Q: What is the target, and where does the binder sit?

A: It is a bacterial four-helix bundle protein, possibly one domain of a larger chain. The site lies mostly along its last helix, plus a short stretch near the start of the chain. Every structure here is computed, and effects on binding are inferred from those models rather than measured.

Q: The target sequence is MQDIRGSGYQGSDKAKQEEKPVAGFEKLWVWQKAHQLMQEIHKFCITLPREEKFRIQDQIERSSSSVCDNIAEGYTTYYYNDKIKGFNIARKEAGETQNHIRKLSGKKYLGPKESQMWVECYEEIIRGINGYMRYVREKKGVER

The starting minibinder, with 74 residues, is MPHLTPEERAELERKLNPALRAARRVKRLEADPRSSPEAIRKAKEDYYEEQGVLFAFLEPHGVPLEPFIRRLAQ

This is the structural model for those sequences.
């Protein structure tokens, strides 16, 4: 009864992609979008020529991973000032990633349609992070 | 929706209403062929920021986002 157990759970790309959120930051919309973009960028970078491995590939994989890392850190840390620091770094790294995406397009590794979609997704993340920081500042200001 | 206190419901309205206004402004500008790309871009930036404030409030209270995403899209 292969239908009952084996291939339905092990061979499906759909089943492999359904990790369940556990950490609090995994429920954040901005983290989910940043994480998805990081995975897409990683998959794309596999297609780059070997000479880019320690150049644009290293740069964009570092910066896109750092967006995720710093959103998670900003959420997890306790003090409001530390949250703002983490979120601000995440915003900076998202902008840096947008710059790297445009370099990929400029070098003709990435088509203009895909470049535009990724840059717009990071713009949403940047503005969402601005909203999160504004909320945190409002809570800090109320707690004088 | 989870059971919010009266103060939390008031805070929700204070964050929801600006997000709704920003979303409606984007739709108006997008529907008007005379809108400049700059005006639309600015309106979208404002909307994403207000949405971020709303979601920053909702997520710690365990409120599902999907109904609000749907409402903002209308």
């Amino acid at each position: 009864m292969q239908d009952i157990r084996g291939s339905g759970y092990q061979g499906s790309d759909k089943a492999k992609q359904e990790e369940k959120p556990v950490a609090g930051f995994e429920k954040l919309w901005v983290w989910q979008k940043a994480h998805q973009l990081m995975q897409e960028i990683h998959k794309f970078c596999i297609t780059l020529p070997r000479e880019e491995k320690f150049r644009i590939q290293d740069q964009i994989e570092r910066s896109s991973s750092s967006v995720c890392d710093n959103i998670a850190e900003g959420y997890t840390t306790y003090y409001y000032n530390d949250k703002i620091k983490g979120f601000n770094i995440a915003r900076k790294e998202a902008g840096e990633t947008q710059n790297h995406i445009r370099k990929l397009s400029g070098k003709k590794y990435l088509g203009p349609k895909e470049s535009q979609m990724w840059v717009e997704c990071y713009e949403e993340i940047i503005r969402g992070i601005n909203g999160y920081m504004r909320y945190v500042r409002e809570k800090k200001g109320v707690e004088r | 929706m989870p059971h919010l206190t009266p103060e939390e419901r008031a805070e929700l309205e204070r964050k929801l209403n600006p997000a709704l206004r920003a979303a409606r402004r984007v739709k108006r500008l997008e529907a008007d062929p005379r809108s400049s790309p700059e005006a639309i871009r600015k309106a979208k930036e404002d909307y994403y920021e207000e949405q971020g404030v709303l979601f920053a409030f909702l997520e710690p209270h365990g409120v599902p986002l999907e109904p609000f995403i749907r409402r903002l899209a209308q």

Would E49K, in the binder's second helix, be considered an affinity-maturing substitution?

A: No, predicted affinity erodes sharply. The binder's E49 packs against target N130 and forms a salt bridge with target R134. With lysine, the complex has no reliable model. A positive charge facing that arginine probably turns attraction into repulsion.

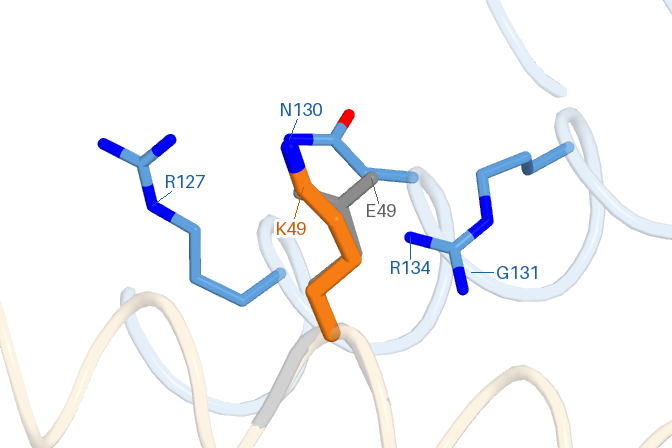
E49K is overlaid on the earlier pose near target N130 and R134, with the old side chain gray, the new one orange and target residues blue. These views use one predicted model apiece and draw its polar contacts as dashes; the text follows the consensus of the predictions, so the two can differ.

Q: Will E49D let the binder engage the target more strongly?

A: No, much less strongly in the prediction, and the binder's position becomes uncertain. Aspartate keeps the charge but is one carbon shorter, which suggests that reaching N130 and R134 takes glutamate's length too.

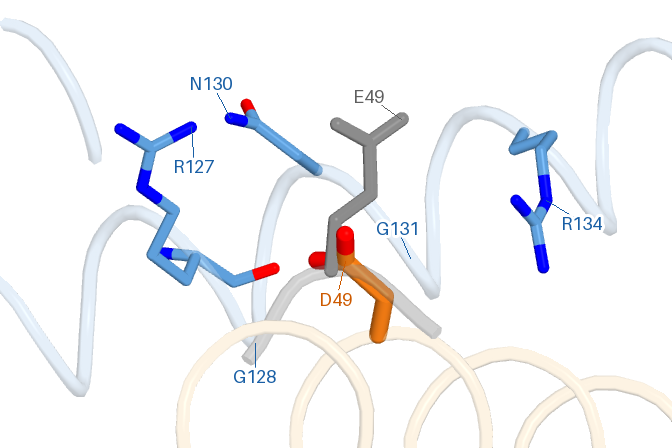
E49D is shown with target R127, N130 and R134.

Q: Does E45D weaken or strengthen the binder's grip?

A: It weakens the predicted grip. E45, in the second helix, lies against target R127 and pairs with its charge, despite the nearby negative E123 on the target. The candidate gives no dependable structure, so lost reach is only a plausible explanation.

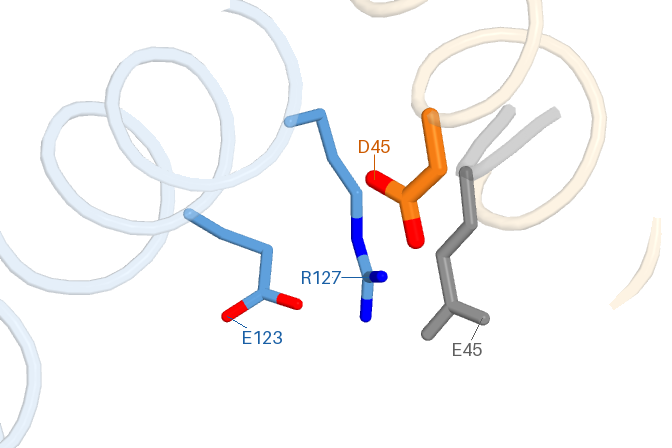
E45D is shown with target E123 and R127.

Q: Is binding impaired by E50R?

A: Yes, predicted binding is impaired. The binder's E50 makes another salt bridge to R134, alongside E49. Arginine leaves the docking unsettled, presumably because it puts a like charge where R134 had a partner.

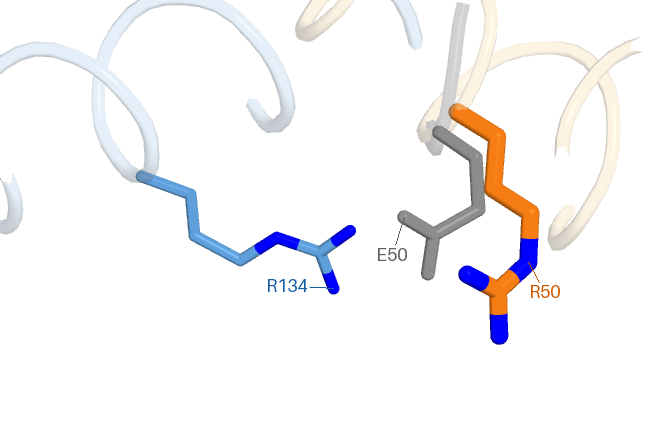
E50R is shown with target R134.

Q: Would Y48W mature affinity?

A: Yes, predicted affinity improves. Y48, in the second helix, rests on target E124 and R127 and hydrogen bonds to E124. Tryptophan gives up that bond but spreads onto E123 as well, and its broader ring may cover the carbon portions of these long side chains better. Elsewhere, binder Q51 settles against target W29, and F55 replaces E59 against target L28. Y48W is carried forward.

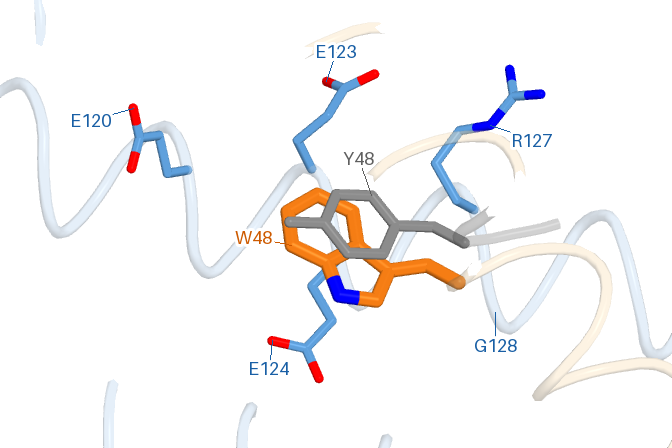
Y48W is shown with target E123, E124 and R127.

Q: Will E11D make the binder engage more strongly than the best design so far?

A: No, the model has it engaging less strongly. E11, in the first helix, forms a salt bridge with target K139. Aspartate only grazes that lysine, so the shorter acid appears to fall short.

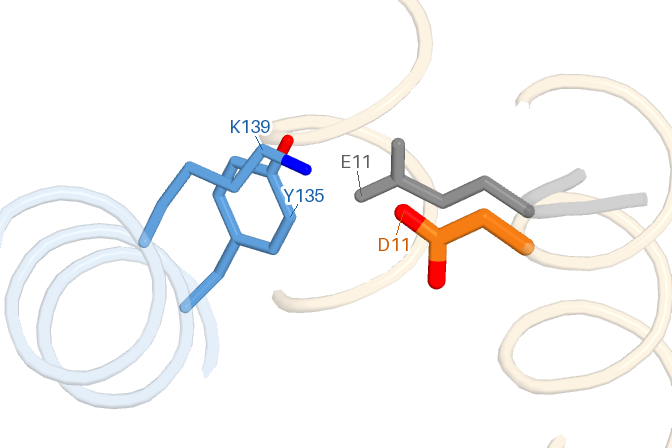
E11D is shown with target Y135 and K139.

Q: What does A73R do to the grip?

A: It strengthens the predicted grip. A73, in the third helix, has no lasting contact with the target, while arginine just brushes E124. Their opposite charges may help, though so faint a contact explains little. Binder E59 also trades a hydrogen bond with target Y75 for one with Y132, and takes over from F55 against L28 and Y132. A73R joins Y48W in the best design so far.

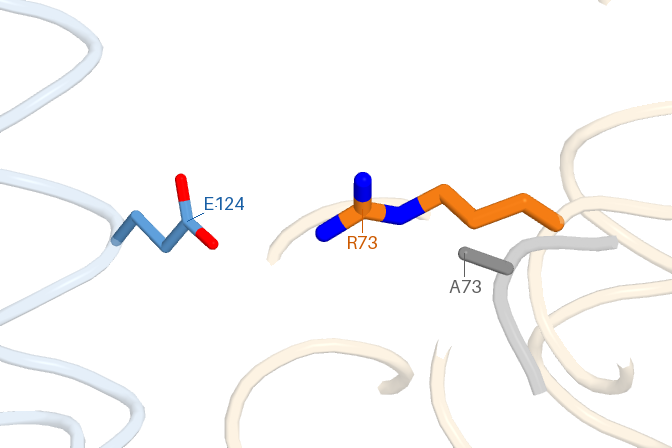
A73R is shown with target E124.

Q: Is binding impaired by E50H?

A: Yes, heavily, by prediction. The salt bridge from E50 to R134 disappears, and histidine finds no stable contact in its place. With arginine also unfavorable here, the position seems to need its negative charge.

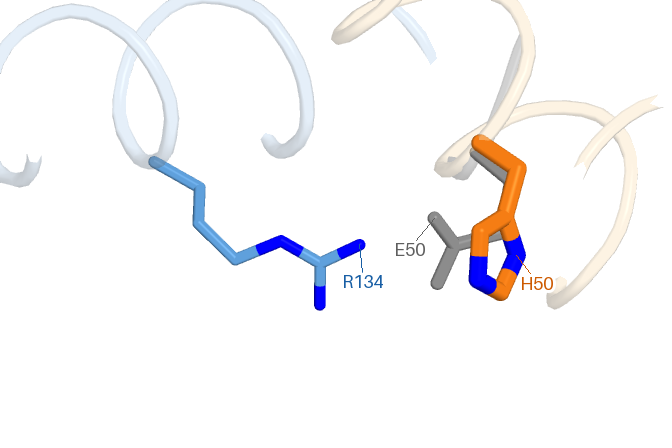
E50H is shown with target R134.

Q: Would G52W count as affinity-maturing?

A: No, computed affinity falls steeply. G52, in the second helix, lies in light contact with target G128, G131 and Y132. Glycines facing one another let helices approach closely, so there is probably no room for tryptophan. The candidate cannot be placed with confidence.

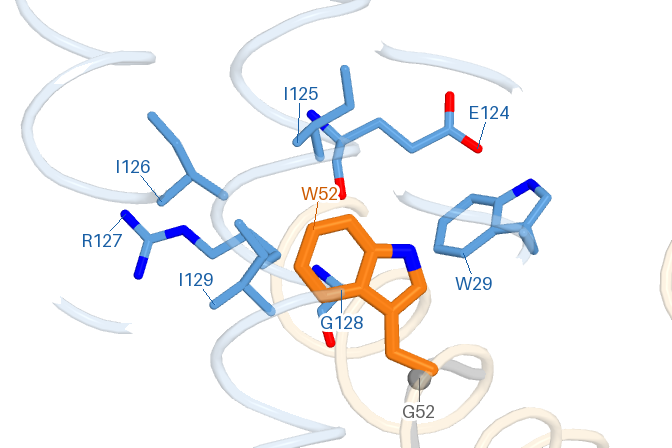
G52W is overlaid on the earlier pose near target W29, E124, R127 and G128.

Q: Will R73M let the binder engage more strongly?

A: No, less strongly, according to the model. Methionine loses arginine's slight contact with E124. Binder V53 comes away from R134, and E59 leaves L28 and Y132 for Y75 as F55 moves in. Since alanine and methionine both trail arginine, charge may matter more than length here.

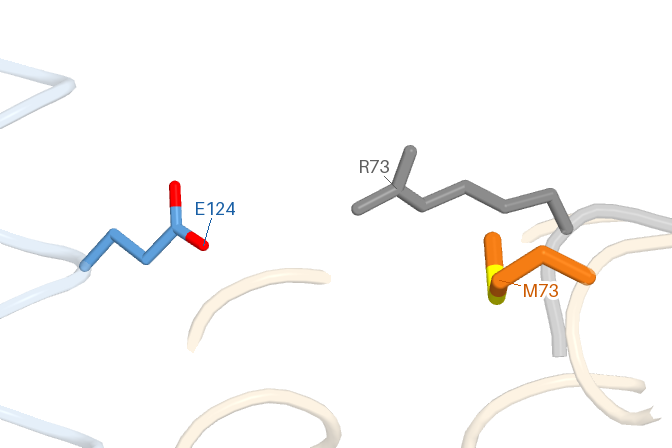
R73M is shown with target E124.

Q: Does L65P weaken or strengthen the grip?

A: Neither, the predicted grip is essentially unchanged. L65, in the third helix, only skims target W29, and proline makes no consistent contact. E59 again switches from Y132 to Y75, this time without apparent cost, so that switch alone is unlikely to explain the results at position 73. Leucine stays.

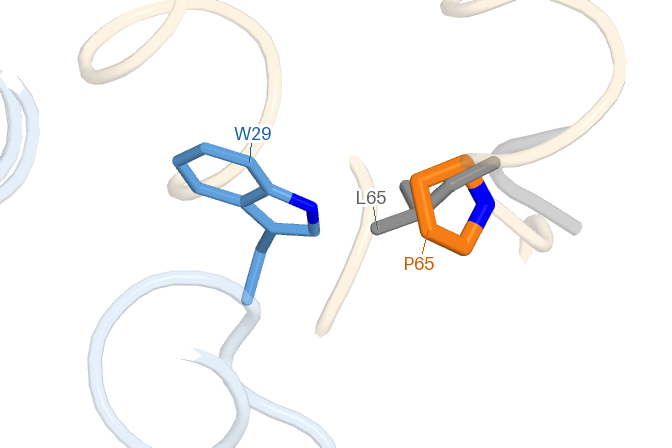
L65P is shown with target W29.

Q: Is binding impaired by V53S?

A: Yes, modelled binding is impaired. V53, in the second helix, packs against target G131 and R134. Serine keeps the G131 contact but exchanges the packing on R134 for a hydrogen bond. That bond apparently does not repay the loss of nonpolar surface.

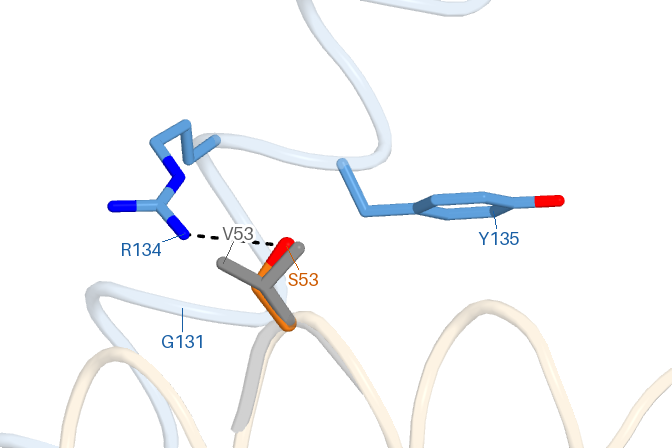
V53S is shown with target G131, R134 and Y135.

Q: Would E49D mature affinity with W48 and R73 present?

A: No, predicted affinity again erodes sharply. Glutamate still meets N130 and R134 in this background, and aspartate still yields no trustworthy arrangement. The apparent need for length persists.

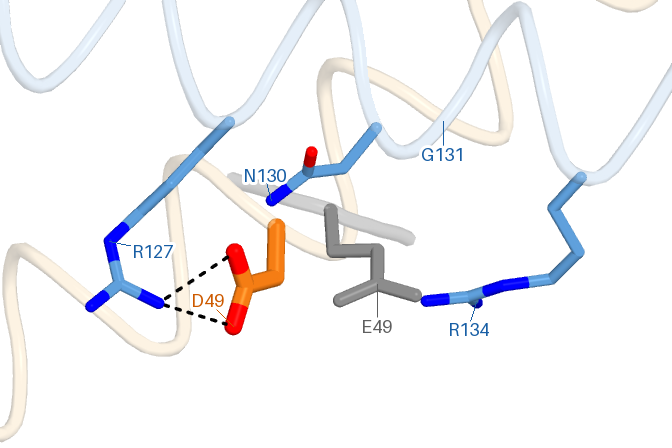
E49D is shown with target R127, N130, G131 and R134.

Q: Will L65V let the binder engage more strongly?

A: No, it is expected to engage about as strongly. Valine drops the glancing contact with W29, and E59 stops packing against Y132. Together with proline, this suggests that position 65 contributes little. Leucine is retained.

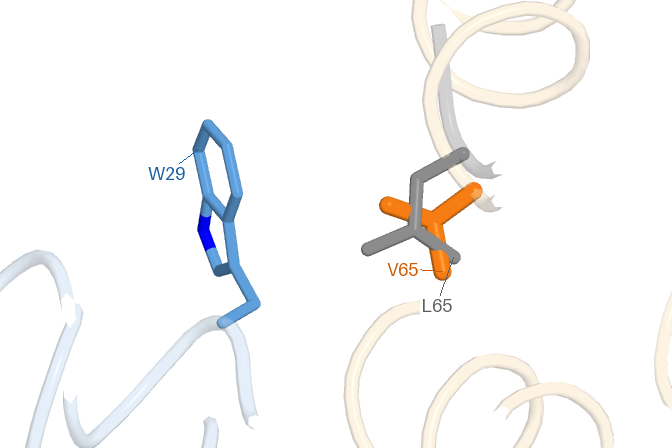
L65V is shown with target W29.

Q: How does E49R affect the grip?

A: It greatly weakens the predicted grip. Arginine has ample reach, but it replaces the acid paired with R134 with a like charge, and no convincing complex emerges. Lysine, aspartate and arginine together point to a need for both negative charge and length.

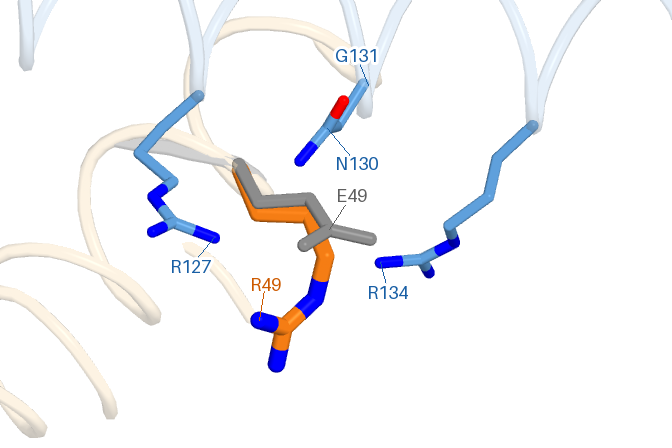
E49R is overlaid on the earlier pose near target N130 and R134.

Q: Is binding impaired by E11K?

A: Yes, the computed loss is large. E11 pairs with K139 while sitting close to the target's negative E138. Lysine could in principle pair with E138, but it holds on to neither. Binder K15 also loses its salt bridge to E138, V53 leaves R134, and F55 shifts from W29 to L28 and Y132. Reversing the charge seems to disturb much of the interface.

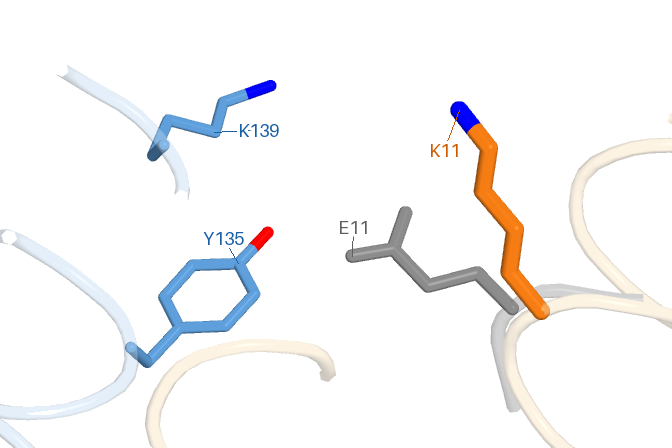
E11K is shown with target Y135 and K139.

Q: Would V53D be an affinity-maturing substitution?

A: No, predicted affinity drops a long way. An acid near R134 might look attractive, but valine fits against both that arginine and G131, where a charge would probably be shielded from water at a cost. With no credible structure for the candidate, this remains an inference, though serine also suggests a nonpolar preference.

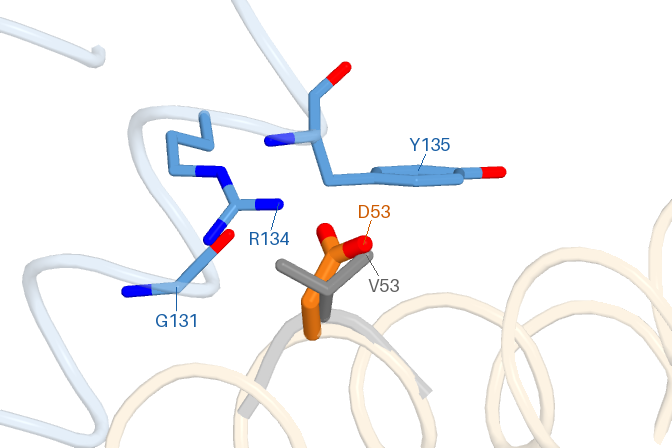
V53D is overlaid on the earlier pose near target G131, R134 and Y135.

Q: Will P60V let the binder engage more strongly?

A: Yes, more strongly in the prediction. P60, in the second helix, makes no sustained contact, whereas valine packs against target Y135. It likely extends the nonpolar cover that binder A56 and F57 give this ring. P60V is carried forward with Y48W/A73R.

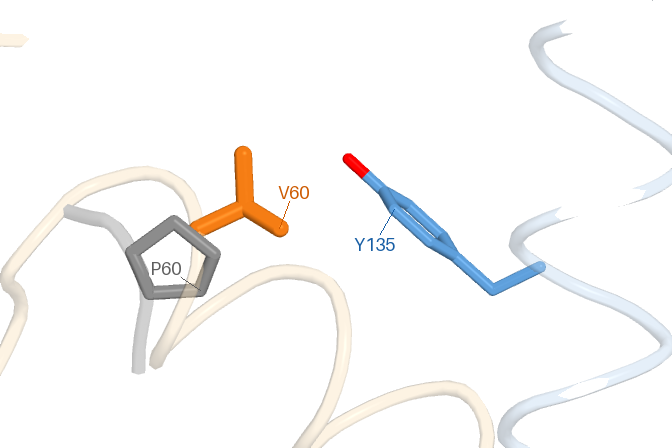
P60V is shown with target Y135.

Q: Does Q51R weaken or strengthen the grip?

A: It strengthens the predicted grip. In the best design so far, Q51 of the second helix only lightly meets target W29 and E124. Arginine lies against W29 and forms a salt bridge with E124, so its length and charge appear to suit both neighbors. Q51R is kept.

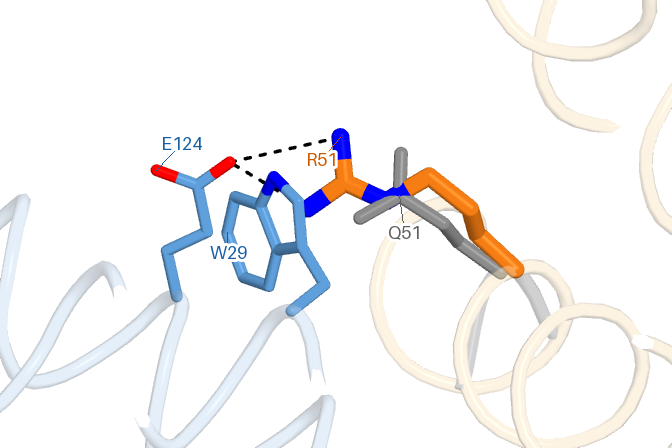
Q51R is shown with target W29 and E124.

Q: Which design is best overall?

A: The one carrying Y48W/Q51R/P60V/A73R. It is predicted to bind far better than the starting design, and its interface is modelled with confidence. Its sequence is MPHLTPEERAELERKLNPALRAARRVKRLEADPRSSPEAIRKAKEDYWEERGVLFAFLEVHGVPLEPFIRRLRQ

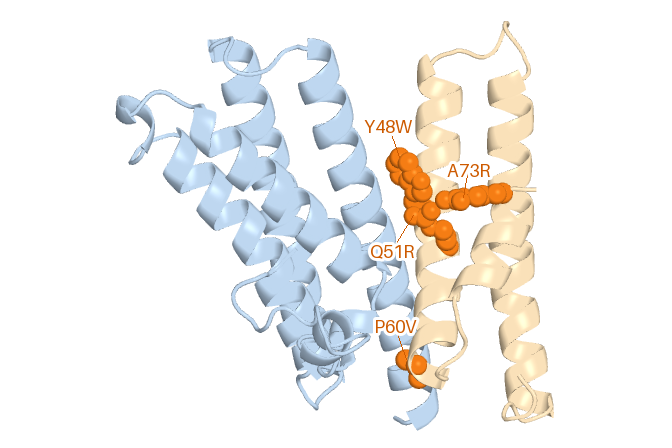
The final complex shows the target in pale blue, the binder in pale orange and the substituted side chains as orange spheres.

Q: What does this target want from a binder?

A: The binder's second helix carries most of the interface. The predictions favor glutamates facing the target's positive residues: E45 at R127, E49 and E50 at R134, and, from the first helix, E11 at K139. The target's acidic patch suits a broad aromatic at binder position 48 and arginine at 51, with a less clearly explained benefit from arginine at 73.

Where the helices meet closely, the models favor glycine at binder position 52 and valine at 53, while valine at 60 adds packing on target Y135. Binder K15, K44, F55, A56, F57 and E59 also make contacts, but their preferences are untested, and position 65 tolerates both proline and valine.

The predictions argue against shortening the glutamates at 11, 45 or 49, removing the negative charge at 11, 49 or 50, adding bulk at 52, or making 53 polar.